The binder covers a mixed surface on a zinc finger CGNR domain-containing protein from Pseudomonadota. An exposed strand edge offers backbone hydrogen bonds and carries charged side chains. Beside it, a loop and a helix form a largely nonpolar patch of prolines, leucines and alanines.

The target sequence is: MTETSTLHFIGDDLALDFINSAYGVGDAHRDHFDSGDGVVAWMEAAGLPVSRLDADGRGRLWMAARSLRDTALELVEARKRGERGDPAALNRVLSLGQACHELVWNDDGSPSLALRQRADSPEALLLPVAEALGNLLAHVDFQLVRQCEGDACTLWFHDHTKAHHRRWCSQASCGNRMKVAAWRARKRG

The starting design is a 65-residue minibinder with three strands and a helix: MPYIEVYVFEFDDQVAVSAYAHSERGVGMIRVAADLEGLSEEERERIIRSLVRAEREEARERLEE

The predicted pose of the binder on its target:
């Protein structure tokens, strides 16, 4: 058996890319979070800190990632329906970080105000995803948060096009690669 | 007026800097990450400040779209 699967970073939103870590239906279903190693690989591909974790840490991260993904999908779907979702699981992850503003002086003498936080547990590594989800739910026009209209496709995306008529996850069929996940893969360039 | 929030997220020697650009039409996010292993505290802070500035500027440019 030699089927390869590809990470999909075509949602144009970190929270949607996170939801898209499982995709497809029936025998075509794939789930990149089928192990702690899969979650780590996803986080590395997303450009998120996920330094070395031992087996216990990988297991904890795995369980937390699947739980957060389940709640993320439920919240996005509820938001699409104009309904309230249950924010408890999201708020639990958000509570793992203690964010503080920090004034930093740049080399040119100007100040910057940034929000700093450190993860001190495997579960807290998901804070950037949880924050992205909160921002998606609170600030994005949900008429522009869509599921691909491709046959049997499950991928979600945020339509940033000027005409607001994006209907598919990519022009090249829904199984085609990685050529669309530019912002996550760009390292400033 | 649109505004930009910048988050610095650290774990061990890794850092991710995210900039959220808020406008009337929604929010966009960009992110960069770096591995700071082996760097002094002074070097780490210098790099983090550089990333914050760069991500803020890129997010501002994105608001113009």

All structures and binding effects described here are predicted by computation, and none has been measured in the laboratory. Each step makes one or more substitutions in the binder and compares the result with the running best, which at first is the starting design.

What happens when E10Y, G26Y and E58D go in together? The predicted effect is negative, and the starting design stays. Binder E10, in the first strand, forms salt bridges with target R116 and R118, while its backbone pairs with target Q117 and A119. Binder G26 and E58 have no lasting contact with the target. The variant cannot be placed reliably, so its contacts are unknown. Losing the acid beside the arginines is a plausible cause, though no substitution is tested separately.

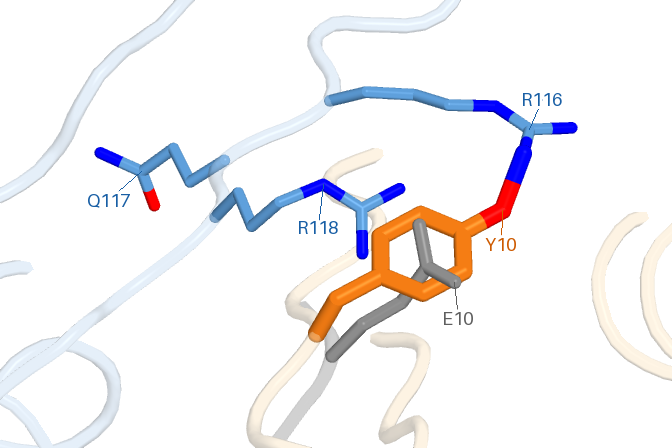
E10Y is shown beside target R116, Q117 and R118, with the old side chain in gray, the new one in orange and target residues in blue. Each close-up shows one of several predicted models, with close polar atoms joined by dashes; the description keeps to bonds found in a majority of the models.

What does A16L do on its own? Its predicted effect is strongly positive, and the variant becomes the running best. In the binder's second strand, A16 reaches only target P49, whereas leucine also meets target L48 and P128. The larger nonpolar side chain probably fills space between the target's loop and helix. Elsewhere, binder Y20 and R56 gain hydrogen bonds to the backbone of target A132 and L113, respectively.

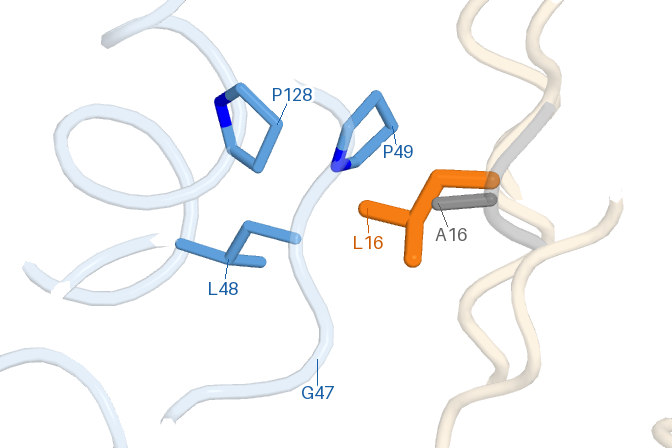
A16L is shown with target G47, L48, P49 and P128.

How does the design respond to R31Y, in the third strand? The predicted effect is negative, so arginine stays. Both residues hydrogen-bond to the backbone of target A46, and tyrosine adds packing against target L14 and L48. Meanwhile, binder V6 loses its packing with target A114, and binder R56 with target S112. The local contacts do not explain the result, though these distant losses may contribute.

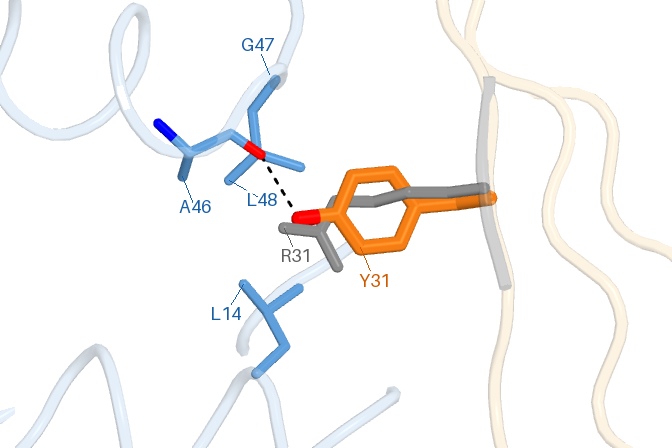
R31Y is shown with target L14, A46, G47 and L48.

What comes of F9H, in the first strand? This substitution has a negative predicted effect and is dropped. Binder F9 lies against target P49, Q117, A119, L127 and P128. Histidine keeps only Q117 and P128 of these, and adds a hydrogen bond to target E131. The new polar contact apparently fails to repay the lost nonpolar packing.

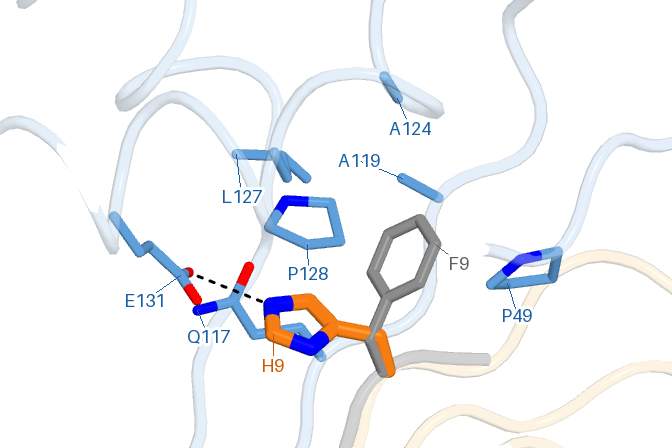
F9H is shown among target P49, Q117, A119, L127, P128 and E131.

What if E10R, L16E and A33S are combined? The predicted effect is strongly negative, and none is kept. No dependable bound arrangement emerges, so any explanation rests on the old contacts. E10R puts a positive charge where glutamate pairs with target R116 and R118, and L16E puts an acid among nonpolar target L48, P49 and P128. Either could be costly. Binder A33 only grazes target G47, making it a less obvious suspect.

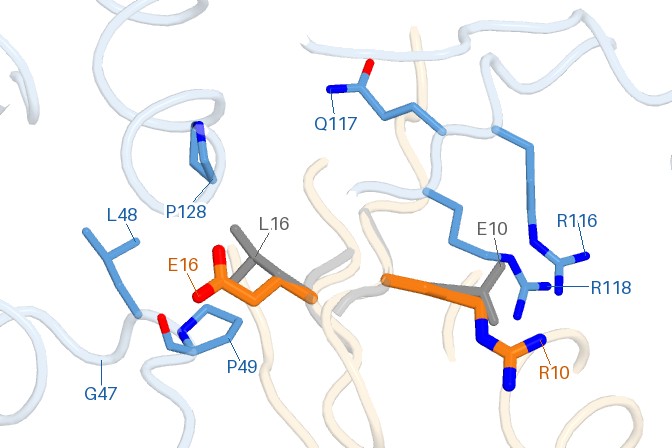
E10R and L16E are laid onto the earlier design's pose, near target L48, P49, R116, R118 and P128.

How do Y7M, E10N and E45D fare? Together they have a strongly negative predicted effect and are discarded. Binder M7 keeps the tyrosine's contact with target E131 but loses target L115. Binder N10 merely brushes target Q117, giving up the salt bridges and the backbone pairing, and binder D45 loses the glutamate's salt bridge to target R116. Stripping the target's arginines of their acidic partners is a likely cause, although the blame cannot be divided.

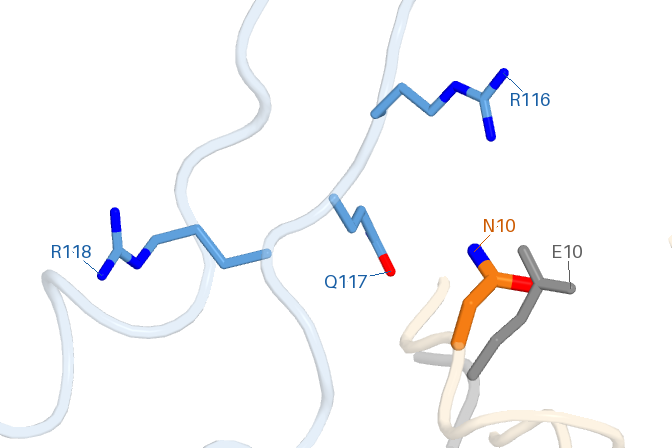
E10N is shown beside target R116, Q117 and R118.

What follows from E10D, Y20N and V27N? The predicted effect is negative, leaving the running best unchanged. Binder D10 preserves the glutamate's salt bridges and backbone bonds, and binder N27 still meets target H139 while adding target V140. The clearest loss is at binder position 20. Tyrosine rests against target A132 and N135 and bonds to the A132 backbone, whereas asparagine scarcely reaches N135. This suggests that the ring matters, without proving it.

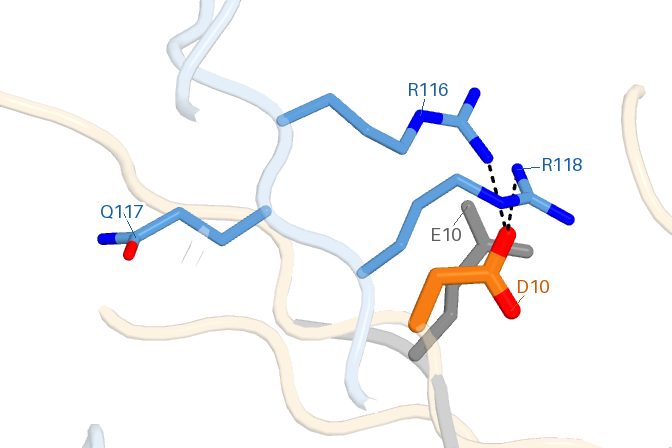
E10D is shown beside target R116, Q117 and R118.

Where do Y7V, Y20F, G28R and E57R take the design? Their predicted effect is positive, and all four join A16L in the running best. Binder V7 keeps target L115 and trades target E131 for Q117. Binder F20 gives up the tyrosine's hydrogen bond but lies along target E131, A132 and N135. Where glycine hardly reaches target H160, binder R28 packs against it and forms a hydrogen bond. Binder R57 turns an unengaged helix position into a salt bridge with target D107. The arginines plausibly help by widening the interface, but the credit belongs to the group.

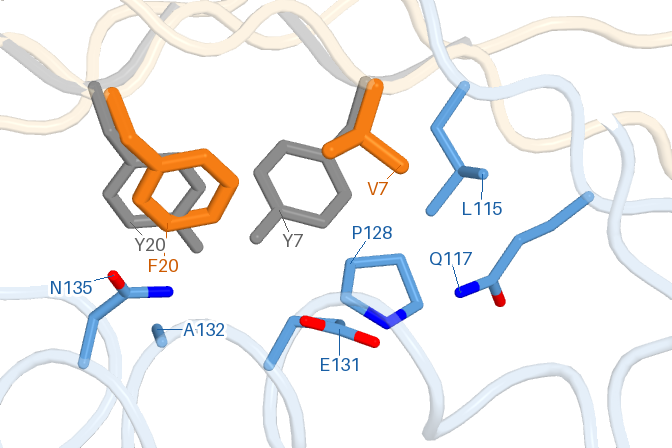
Y20F and Y7V are shown with target L115, Q117, P128, E131, A132 and N135.

What do F9Y, Q14S and L51R bring? The predicted effect is roughly neutral, and they are not carried forward. Binder Y9 matches the phenylalanine's contacts with target Q117, L127, P128 and E131. Binder S14 loses the glutamine's hydrogen bond to the backbone of target S51 and only skims target P49. Binder position 51 has no stable target contact with either side chain. Keeping a large aromatic ring at binder position 9 may be why so little changes.

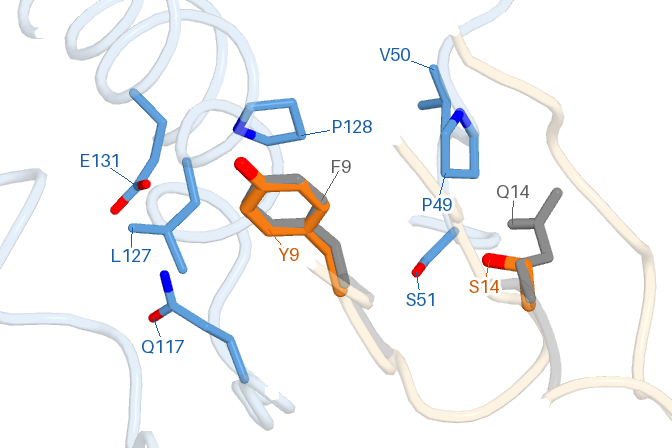
F9Y and Q14S are shown with target P49, S51, Q117, L127, P128 and E131.

What is the result of V7F alone? It is negative in the prediction, so valine remains. Phenylalanine keeps target L115 but contacts target E131 instead of Q117, much as the original tyrosine does. Nearby, binder F9 leaves target E131 for P49, A119 and A124, while binder F11 loses target P49 and A124. A ring at binder position 7 may therefore crowd its neighbors into a less favorable arrangement.

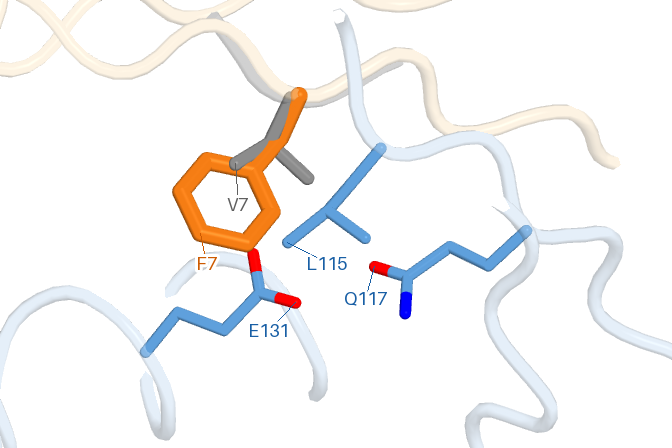
V7F is shown with target L115, Q117 and E131.

How does the combination of E5D, I48D and R49I turn out? The predicted effect is negative, and the set is dropped. On the binder's helix, I48 leans on target R116. Aspartate there forms a salt bridge with that arginine but also sits near the like charge of target E102. R49I removes a salt bridge to the same glutamate, and E5D loses a faint contact with target N135. A poorer charge balance around target E102 may outweigh the new bridge.

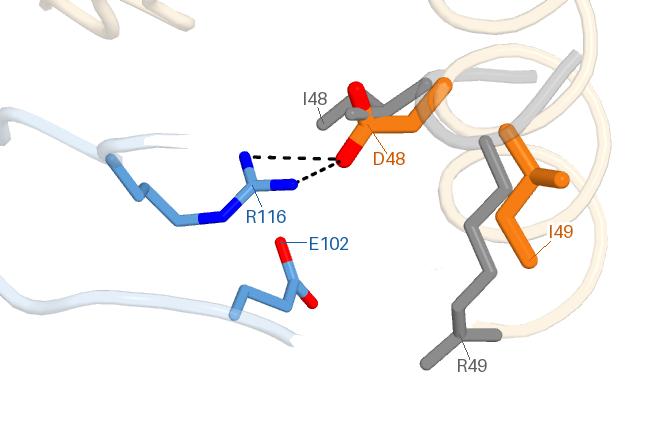
I48D and R49I are shown with target E102 and R116.

What does Q14S do by itself? The predicted effect is essentially neutral, and glutamine stays. Serine still sits against target P49 but lacks the hydrogen bond to the backbone of target S51. That bond seems to contribute little, in agreement with the earlier step containing Q14S.

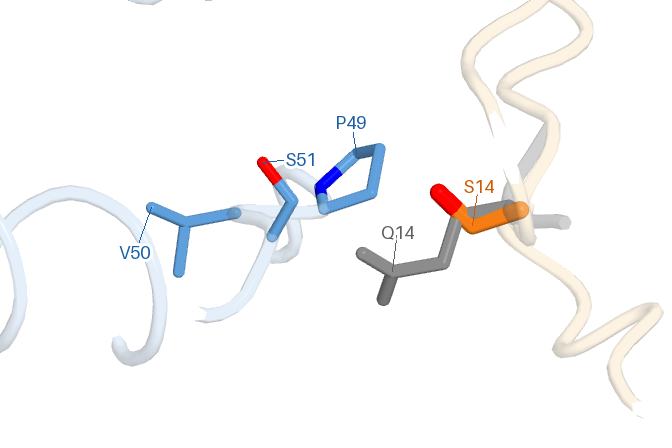
Q14S is shown beside target P49, V50 and S51.

What happens with R28P, E45K and R49Q? A strongly negative predicted effect rules the set out. Binder P28 touches the target's D12 and H160 but loses the arginine's hydrogen bond to H160. Proline also lacks a backbone NH and may distort the third strand, which would fit binder V27 losing target N135 and H139. On the helix, E45K and R49Q remove the salt bridges to target R116 and E102, respectively. Damage to the strand and loss of charge pairs cannot be told apart here.

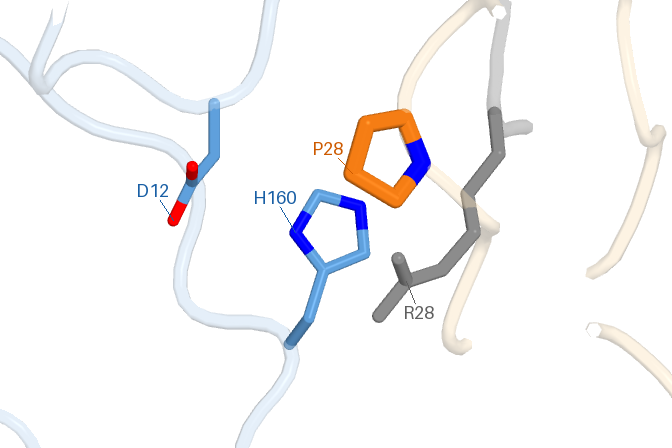
R28P is shown with the target's D12 and H160.

How do V8N, Q14L, H22R and R56V compare with the running best? The net predicted effect is about neutral, and none is adopted. Binder N8 retains the valine's backbone bonds to target L115 and Q117 and its contact with target R116. Binder L14 exchanges a hydrogen bond for packing along target P49, V50 and S51. Binder R22 stays against target H139 and adds hydrogen bonds to it and to target N135, while binder V56 loses the arginine's bonds to target S112 and L113. Gains and losses may cancel, or each may be small.

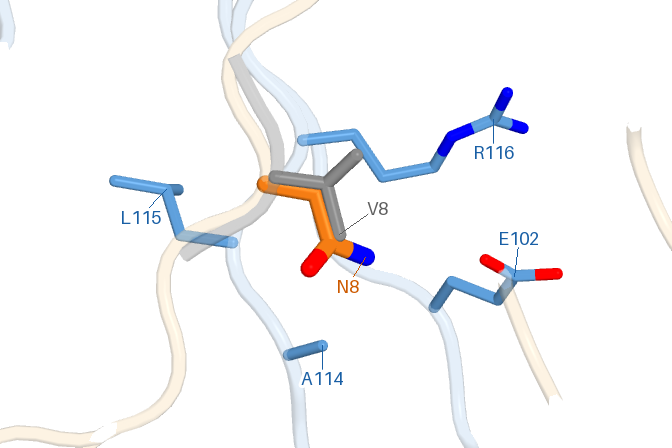
V8N is shown with target E102, A114, L115 and R116.

What difference does I48W make? Its predicted effect is close to neutral, so isoleucine is retained. Tryptophan keeps the contact with target R116 and extends to target E102 and V104. However, binder F9 loses target Q117 and E131, and binder F11 shifts partners. Covering more surface at this helix position brings no evident net benefit.

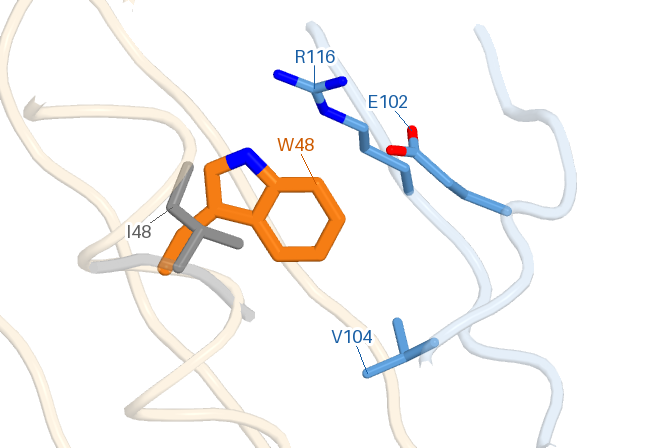
I48W is shown with target E102, V104 and R116.

What comes of D12P, R31Y and D35N together? The predicted effect is positive, and all three enter the running best. In a binder loop, P12 settles against target D120, where aspartate has no lasting contact. Binder Y31 keeps the hydrogen bond to the backbone of target A46 and adds packing with target G47 and L48. Binder position 35 stays unengaged. Proline may steady the loop, and removing an acid near target D120 may help. Because R31Y alone is unfavorable in an earlier design, either its companions supply the gain or its effect depends on its surroundings.

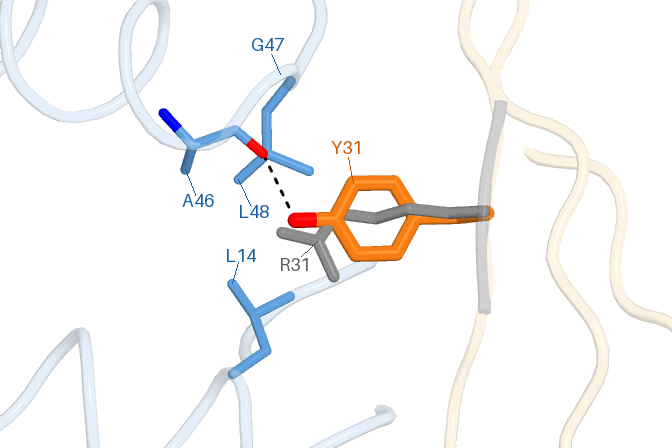
R31Y is shown near target L14, A46, G47 and L48.

This design is the overall best, with a strongly positive predicted effect relative to the start. It carries Y7V, D12P, A16L, Y20F, G28R, R31Y, D35N and E57R.

Its sequence is: MPYIEVVVFEFPDQVLVSAFAHSERGVRMIYVAANLEGLSEEERERIIRSLVRAERREARERLEE

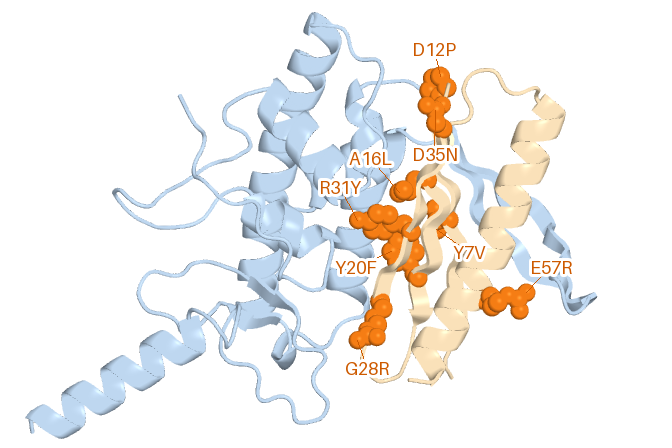
The whole final complex is shown with the target in pale blue, the binder in pale orange and the side chains that differ from the start as orange spheres.

For this target, the predictions favor a binder whose first strand pairs, through the backbone at positions 6, 8 and 10, with target L115, Q117 and A119. They favor an acid at binder position 10, facing target R116 and R118. Over the nonpolar patch around target P49 and P128, the best-supported choices are leucine at binder position 16 and a large aromatic ring at 9, with binder F11 alongside and valine preferred to phenylalanine at 7.

Around this core, with support only from grouped substitutions, the predictions favor a ring at binder position 20, proline at 12, and arginines at 28 and 57 facing target H160 and D107. They likewise favor keeping binder E45 and R49 opposite target R116 and E102. Binder position 14 appears tolerant, and extra bulk at 48 adds little. They argue against removing the acid at binder position 10, placing histidine at 9 or a charge at 16, crowding target E102 with another acid, and putting proline into the binder's third strand.